Annotated walk-through of a minibinder against a primosomal protein N′ domain

The target is a primosomal protein N′ 3′ DNA-binding domain-containing protein, and the binder is an 81-residue minibinder. Primosomal protein N′ (PriA) helps bacteria restart stalled DNA replication. The site poses a mixed chemical problem: greasy and aromatic side chains lie among many charged ones, so a binder must bury the first without stranding the second. Every structure and every outcome below comes from computation, not from an experiment.

Target sequence: MTGETTDRLVGERRERADLSVIPPAIAREEVDSGGAVGAVAYPYRIYEMSVTVPRRFFGGRTEAYVVGVDRTRRLAVRADTVPDPETRPVEDVLVVPAELSPSAADEKAREAVFGWCLRRFSMGNAPEISIESVVEADKLFWLAERPDGDAIVDSVRGSEQPLVE
Starting binder: MSLGDIDEEEVYIDEESRSAFKTRLREIIKEVRDYVRKNPGDEDGKELLRELEKYAKKPGNFALIWIIVPFLIFRFLRRKR

Backbone model:
Amino acid sequence: MTGETTDRLVGERRERADLSVIPPAIAREEVDSGGAVGAVAYPYRIYEMSVTVPRRFFGGRTEAYVVGVDRTRRLAVRADTVPDPETRPVEDVLVVPAELSPSAADEKAREAVFGWCLRRFSMGNAPEISIESVVEADKLFWLAERPDGDAIVDSVRGSEQPLVE
Amino acid sequence: MSLGDIDEEEVYIDEESRSAFKTRLREIIKEVRDYVRKNPGDEDGKELLRELEKYAKKPGNFALIWIIVPFLIFRFLRRKR
Repeated sequence: MTGETTDRLVGERRERADLSVIPPAIAREEVDSGGAVGAVAYPYRIYEMSVTVPRRFFGGRTEAYVVGVDRTRRLAVRADTVPDPETRPVEDVLVVPAELSPSAADEKAREAVFGWCLRRFSMGNAPEISIESVVEADKLFWLAERPDGDAIVDSVRGSEQPLVE
Repeated sequence: MSLGDIDEEEVYIDEESRSAFKTRLREIIKEVRDYVRKNPGDEDGKELLRELEKYAKKPGNFALIWIIVPFLIFRFLRRKR
């Protein structure tokens, strides 16, 4: 893998990169690890969206959604707030490339909101979905080495996942 | 900031995305297998291949599997330093 085209199989390894990141709630220094903590940066496009559901006698009702699209994993996650990205130097990081274009990510966000609306509302009318704002930022995950098994730490949520089951 | 304050409807992934991931994982495994063939003494490479192939056989939990794969590769690369 080293020094060959396979070195970039899943992304670009950098000793240091200046990245616009979702501010970590869990700093690299807070991660319990027997060795140096690594980082993986995933490209996110985060949306503030509004959904208007037509109503017979009262006009439309508008609901707000915050959606994060992981442009590499091609999935959308629901959130409660839009982040305020910070540009930071990040060391020992794997920078994962985006697979979705910005326009494809926009479509993914709309599809996600549409699906979530249909599960929560049994209205016969199609909702009107609008993008109100867009923010791009990398989401950091930490790689921790531990005696009981290596772990992935979500820098924003603080949740942990074993690397190997 | 929280991108993960999640109700029961937390994650959206469709079949196109699942298919793209399966294709990508097969490509990754092919490249790692070629690496192991060229470097038969690299025990870390063999371990990486075994773990990737294990995840390729698992149904479901796509969001989780997708985040693990780049980390397995990254850990392998860090060991080569």

In the starting binder, helix 3 lies over target Val40, Tyr42, Phe141, Leu143 and Ile152. The N-terminal loop runs past target Tyr44 and Ala76 towards Lys108 and Trp116, and helix 1 passes target Leu9 and Arg74. Each design below changes the reference, which is the best design so far.

Design 1. The substitutions are Ser2 to Gly, Leu3 to Met and Glu8 to Ala in the N-terminal loop, and Trp66 to Tyr in helix 3. The design scores level with the reference, which stays. Leu3 rests on target Tyr44; Met3 keeps that contact and reaches Ile46, Gly68 and Ala79. Ala8 gains Val77, and Tyr66 still covers Arg73 as Trp66 did. Gly2 adds only a glancing touch. The backbone hydrogen bond from binder Glu9 to target Trp116 disappears, which may offset the gains.

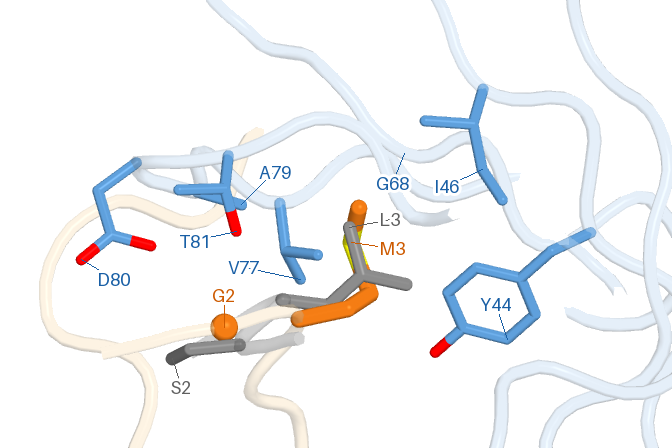
Leu3 to Met and Ser2 to Gly, with the old side chains gray, the new ones orange, and target residues including Tyr44, Ile46, Gly68 and Ala79 blue. Each close-up shows one of several predicted models, with close polar atoms joined by dashes; only those that persist from model to model count as bonds in the text.

Design 2. Four loop substitutions come together: Leu3 to Gly, Ile6 to Met, Glu9 to Asn and Glu10 to Asp. Predicted affinity is essentially unchanged, and the reference stays. Gly3 gives up the contact with target Tyr44, while Met6 only grazes Arg78 and Arg157. Asn9 loses the backbone hydrogen bond to Trp116. Asp10 keeps its backbone pairing with target Arg78 and now also lies against it, perhaps because an acid of either length suits this basic neighbor.

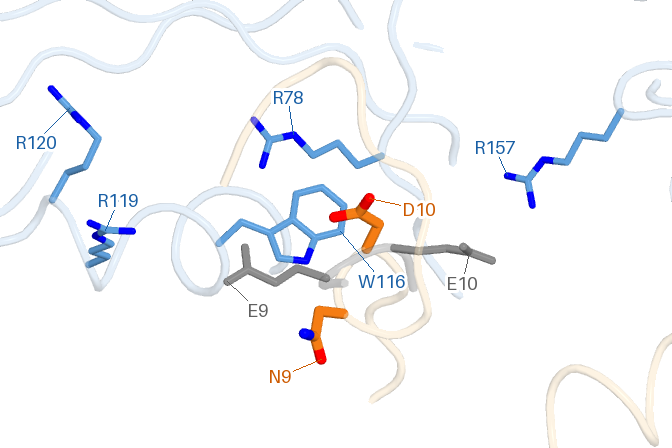
Glu10 to Asp and Glu9 to Asn, shown near target Arg78, Trp116, Arg119, Arg120 and Arg157.

Design 3. Here Gly4 becomes Phe and Tyr12 becomes Phe in the loop, Glu51 becomes Leu in helix 2, and Ala63 becomes Ile in helix 3. The score does not separate this design from the reference, which stays. Phe12 keeps the backbone pairing with target Ala76 and the packing on Lys108, Glu111 and Ala112, but it loses contact with Trp116. It also lacks the hydroxyl, and with it the hydrogen bond to Glu111. Phe4 finds no partner, Leu51 still meets Val164, and Ile63 trades a backbone hydrogen bond to Arg73 for packing on Leu75.

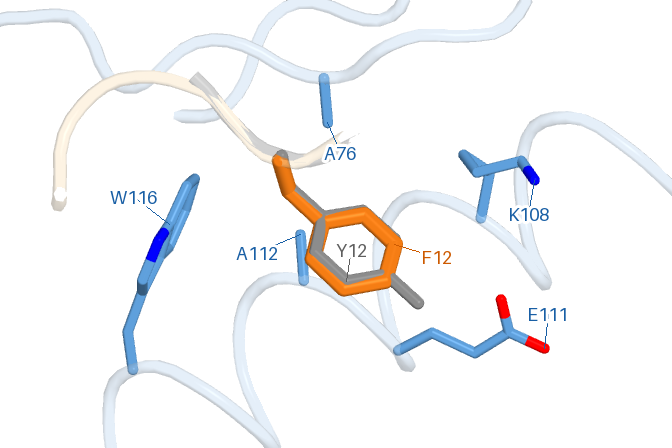
Tyr12 to Phe, shown with target Ala76, Lys108, Glu111, Ala112 and Trp116.

Design 4. The substitutions are Leu3 to Phe in the loop and Arg24 to Met in helix 1. The result is a tie, so the reference stays. Phe3 leaves target Tyr44 and settles against Lys139. Arg24 makes a side-chain hydrogen bond to the backbone of target Leu9; Met24 cannot, but it packs on the same residue. Greasy contact may make up for the lost polar one.

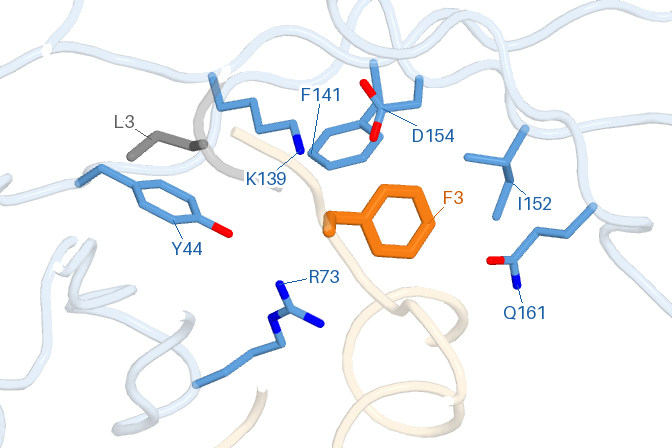
Leu3 to Phe, with the old binder laid onto the new pose and target Tyr44, Lys139 and Phe141 among the residues drawn.

Design 5. Ile6 changes to Leu in the loop, and Arg75 to Met in helix 3. This design ranks alongside the reference, which stays. Arg75 forms a salt bridge with target Asp150 and packs on Leu143 and Leu163. Met75 has no charge and keeps only Leu143. Leu6, by contrast, gains Phe141, a greasy contact that may compensate.

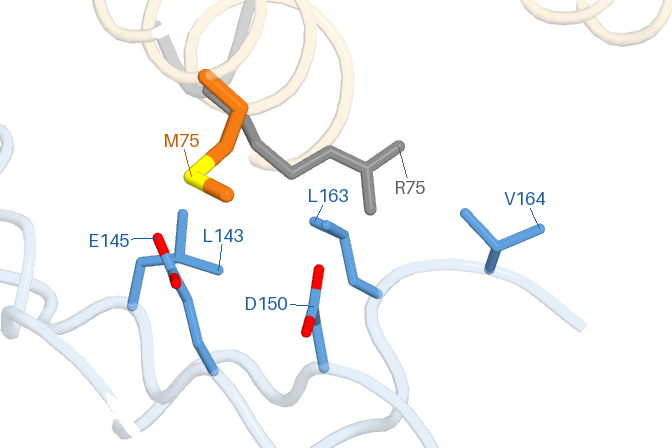
Arg75 to Met, shown with target Leu143, Glu145, Asp150, Leu163 and Val164.

Design 6. The substitutions are Glu8 to Lys in the loop, Val32 to Ile in helix 1, and Leu64 to Phe and Leu77 to Val in helix 3. No meaningful change in predicted affinity follows, and the reference stays. Lys8 touches nothing, just as Glu8 did. Ile32 sits more firmly on target Leu9, and Phe64 remains on Gln161. Val77 loses target Met1 and the backbone hydrogen bond to Arg13 but meets Thr6 and Asp7. The unchanged Glu10 gains salt bridges with target Arg78 and Arg119, which may balance the losses.

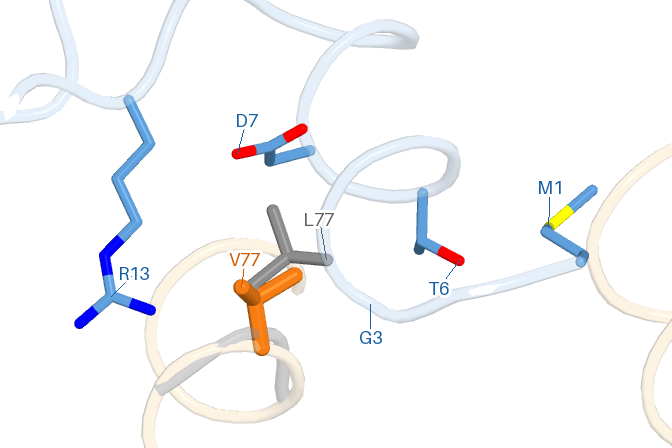
Leu77 to Val, shown with target Met1, Gly3, Thr6, Asp7 and Arg13.

Design 7. Asp14 in the loop becomes Ala, and Trp66 in helix 3 becomes Val. The design is inferior by the score, and the reference stays. Asp14 holds a salt bridge with target Lys108, although it also lies near the like charge of Glu111. Ala14 merely brushes both. Val66 still packs on Arg73. The lost salt bridge is the likelier cause, but the two substitutions are not separated.

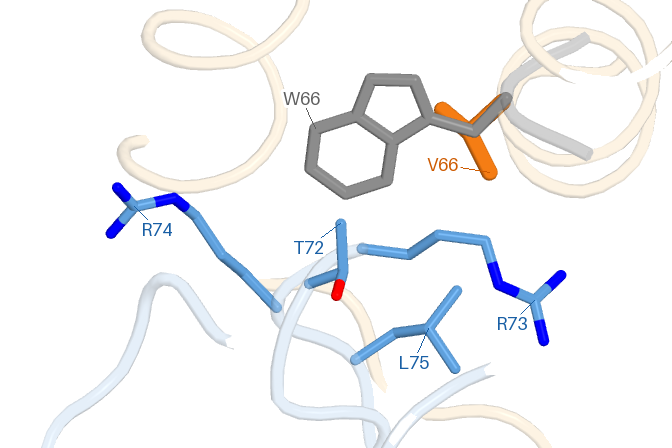
Trp66 to Val, shown with target Thr72, Arg73, Arg74 and Leu75.

Design 8. Glu31 to Val in helix 1 is paired with Ala63 to Val in helix 3. The two designs come out even, and the reference stays. Val31 rests on target Leu9 as Glu31 did. Val63 keeps the backbone hydrogen bond to Arg73 and adds packing on Leu75. These contacts give no clear reason for a shift either way.

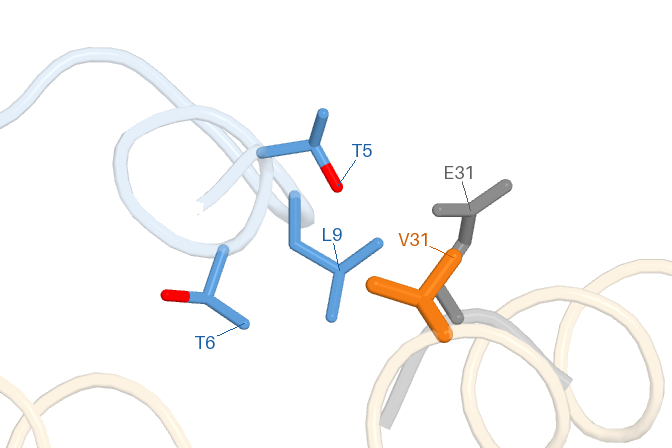
Glu31 to Val, shown with target Thr5, Thr6 and Leu9.

Design 9. Near the end of helix 3, Phe76 becomes Ile and Leu77 becomes Lys. The design ranks far lower, and the reference stays. Phe76 and Leu77 both pack on target Met1, and neither replacement does. Lys77 gains a salt bridge with Asp7 and keeps the backbone hydrogen bond to Arg13. Binder Arg78 loses its packing on Arg13 and Leu143. The contacts do not account for so large a drop.

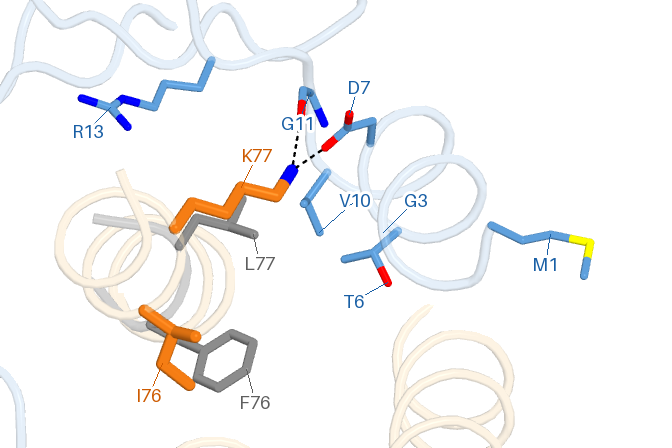
Leu77 to Lys and Phe76 to Ile, shown with target Met1, Asp7, Val10 and Arg13 among others.

Design 10. The substitutions are Glu31 to His in helix 1 and Leu64 to Thr in helix 3. The score barely moves, and the reference stays. His31 keeps target Leu9 and adds Thr5. Thr64, a smaller side chain than Leu64, hardly reaches Gln161. One modest gain and one modest loss may cancel.

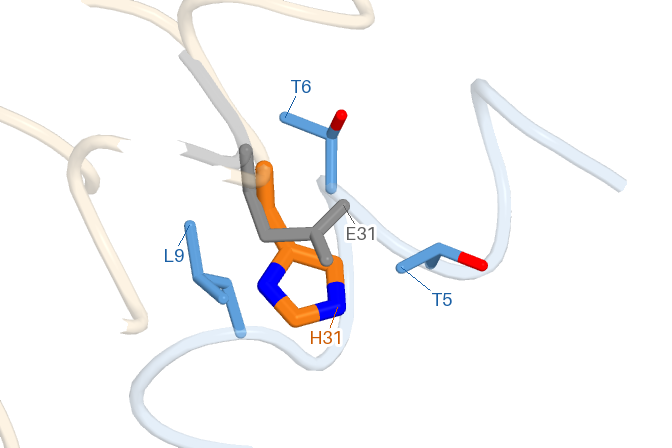
Glu31 to His, shown with target Thr5, Thr6 and Leu9.

Design 11. Ser17 in helix 1 becomes Ala, and Ile68 in helix 3 becomes Lys. The design is superior by the score and becomes the reference. Ala17 keeps its packing on target Arg74 but loses the hydrogen bonds of Ser17 to Lys108 and to the backbone of Arg74. Ile68 only skims Ile152, Pro162 and Leu163. Lys68 packs on Leu163, forms a salt bridge with Glu165 and hydrogen-bonds to the backbone of Pro162. Its opposite charge to Glu165 may help, though the pair was not split.

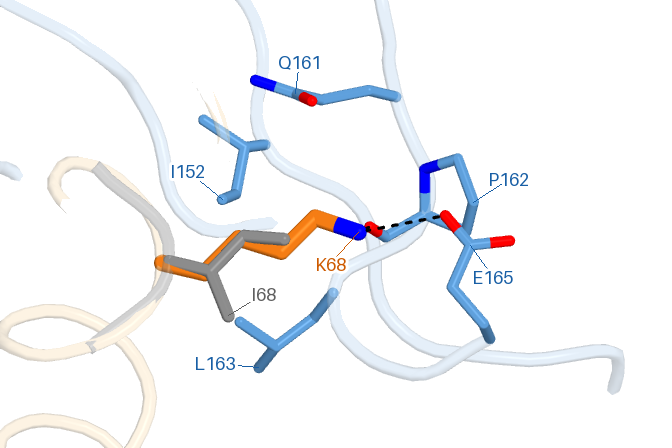
Ile68 to Lys, shown with target Ile152, Gln161, Pro162, Leu163 and Glu165.

Design 12. Met1 becomes Gly at the start of the loop, and Pro70 becomes Val within helix 3. Predicted affinity increases, and this design is the new reference. Val70 packs on target Val10 just as Pro70 did, while Gly1 only skirts Arg78, Ala79 and Asp80. Elsewhere, binder Asp5 gains a hydrogen bond to Tyr44 and Leu3 gains Val77. Proline fits poorly inside a helix, so part of the benefit may lie in the binder's own fold.

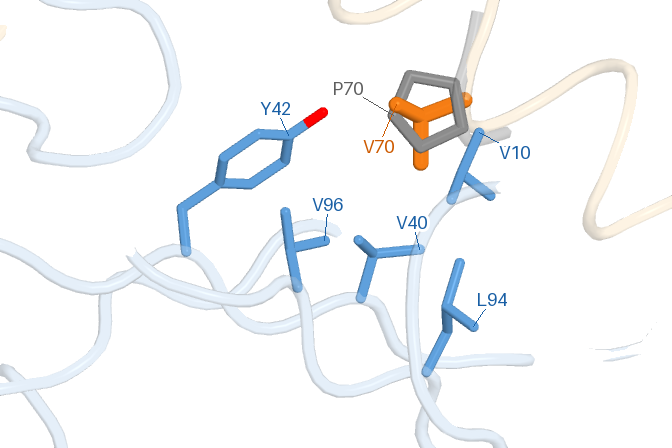
Pro70 to Val, shown with target Val10, Val40, Tyr42, Leu94 and Val96.

Design 13. The substitutions are Glu31 to Asp in helix 1, and Ile67 to Asp, Arg78 to Tyr and Arg79 to Asn in helix 3. Predicted affinity decreases sharply, and the reference stays. Ile67 packs on target Tyr42, Arg73, Phe141 and Ile152; Asp67 swaps this for a hydrogen bond to Tyr42 and a salt bridge with Arg73. Tyr78 keeps a hydrogen bond to Asp92 but loses the salt bridges of Arg78 with Asp92 and Glu145. Asp31 moves from Leu9 to Thr5, and Asn79 makes only marginal contact. A charge in a greasy pocket and a lost positive charge may both contribute.

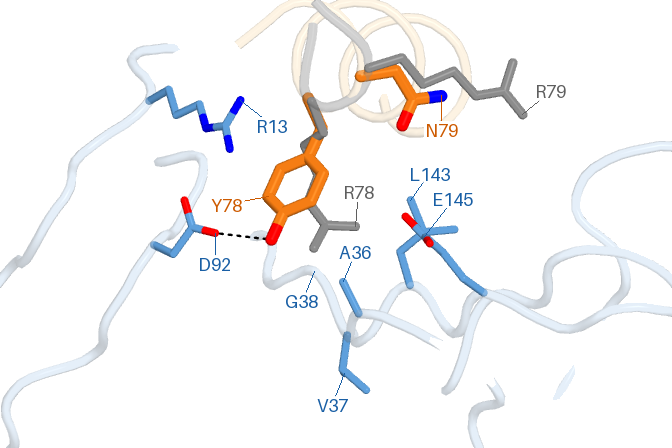
Arg78 to Tyr and Arg79 to Asn, shown with target Arg13, Ala36, Asp92 and Glu145 among others.

Design 14. Ser2 and Gly4 in the loop both become Asp, Glu31 in helix 1 becomes Ala, and Ile67 in helix 3 becomes Leu. This design ranks higher and becomes the reference. Asp2 packs on target Ala79 and Asp80 and hydrogen-bonds to the backbone of Asp80, despite the nearby like charge. Asp4 forms a salt bridge with Arg157, where Gly4 barely made contact. Ala31 stays on Leu9. Leu67 keeps Tyr42, Phe141 and Ile152 but leaves Arg73. The added loop contacts may explain the gain, which belongs to the group as a whole.

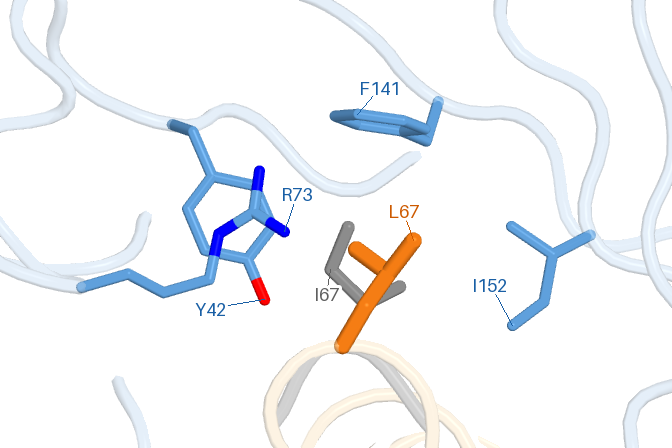
Ile67 to Leu, shown with target Tyr42, Arg73, Phe141 and Ile152.

Design 15. Asp4 in the loop becomes Asn, and Phe71 in helix 3 becomes Met. The design is on a par with the reference, which stays. Asn4 still packs on target Arg157 but, being neutral, has no salt bridge. Met71 keeps Val40, Phe141, Leu143 and Ile152 and gives up Trp142. Another greasy side chain seems to serve at position 71.

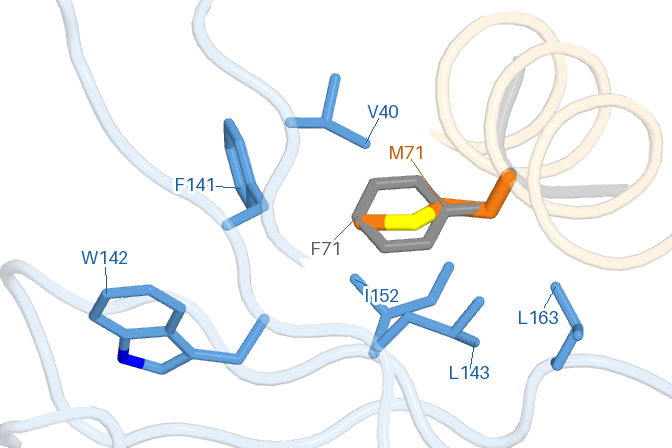
Phe71 to Met, shown with target Val40, Phe141, Trp142, Leu143, Ile152 and Leu163.

Design 16. Asp2 becomes Phe and Asp5 becomes Met in the loop, while Leu67 becomes Trp and Arg78 becomes Glu in helix 3. The design is far inferior by the score, and the reference stays. Phe2 packs widely, on target Ile22, Tyr44 and Pro83 among others. Met5 loses the salt bridges of Asp5 with Arg73 and Lys139. Trp67 keeps the contacts of Leu67 and adds Gln161. Glu78 pairs with Arg13 but gives up the salt bridges of Arg78 with Asp92 and Glu145. Reversing that charge beside two acids is a likely part of the drop.

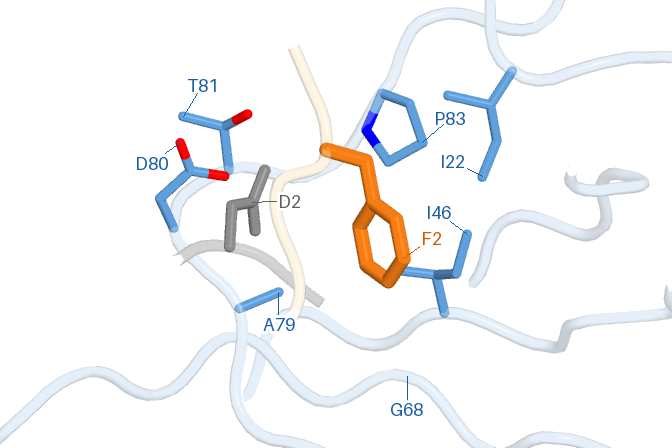
Asp2 to Phe, with the old binder laid onto the new pose and target Ile22, Gly68, Ala79 and Pro83 among the residues drawn.

The best design overall is design 14, which is predicted to be far better than the starting binder.

Best binder: GDLDDIDEEEVYIDEEARSAFKTRLREIIKAVRDYVRKNPGDEDGKELLRELEKYAKKPGNFALIWLKVVFLIFRFLRRKR

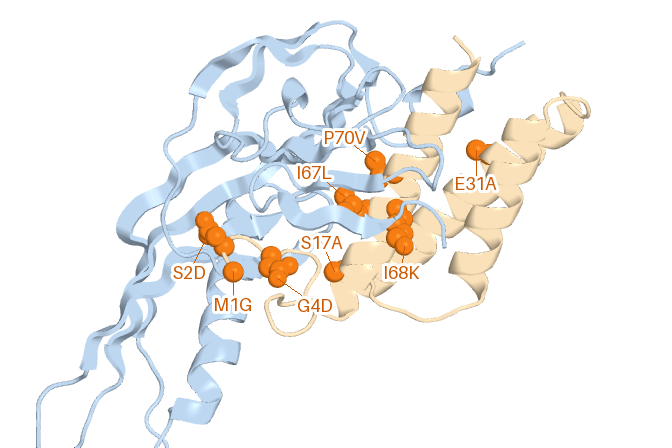
The whole complex, with the target pale blue, the binder pale orange, and the side chains that differ from the start as orange spheres.

What does this target want from a binder? The predictions favor a greasy face on helix 3. Position 67 suits Ile or Leu against target Tyr42, Phe141 and Ile152, and Asp there appears only in a design that falls sharply. Position 71 accepts Phe or Met. Around this face, charge should match charge. Arg78 sits by target Asp92 and Glu145, and both designs that replace it drop far, though always with other changes. Lys68 near Glu165, Asp14 near Lys108 and Asp5 near Arg73 and Lys139 fit the same pattern, with the same doubt.

Not every contact matters equally. Asp4 can become Asn, and Arg75 can become Met, without a clear predicted cost in the pairs tested. Position 31 takes Val, His or Ala, and the backbone hydrogen bond from Glu9 to target Trp116 is lost even in designs that improve. The changes to avoid are an acid at 67, the loss of positive charge at 78 and, more tentatively, Lys at 77 together with the loss of Phe76.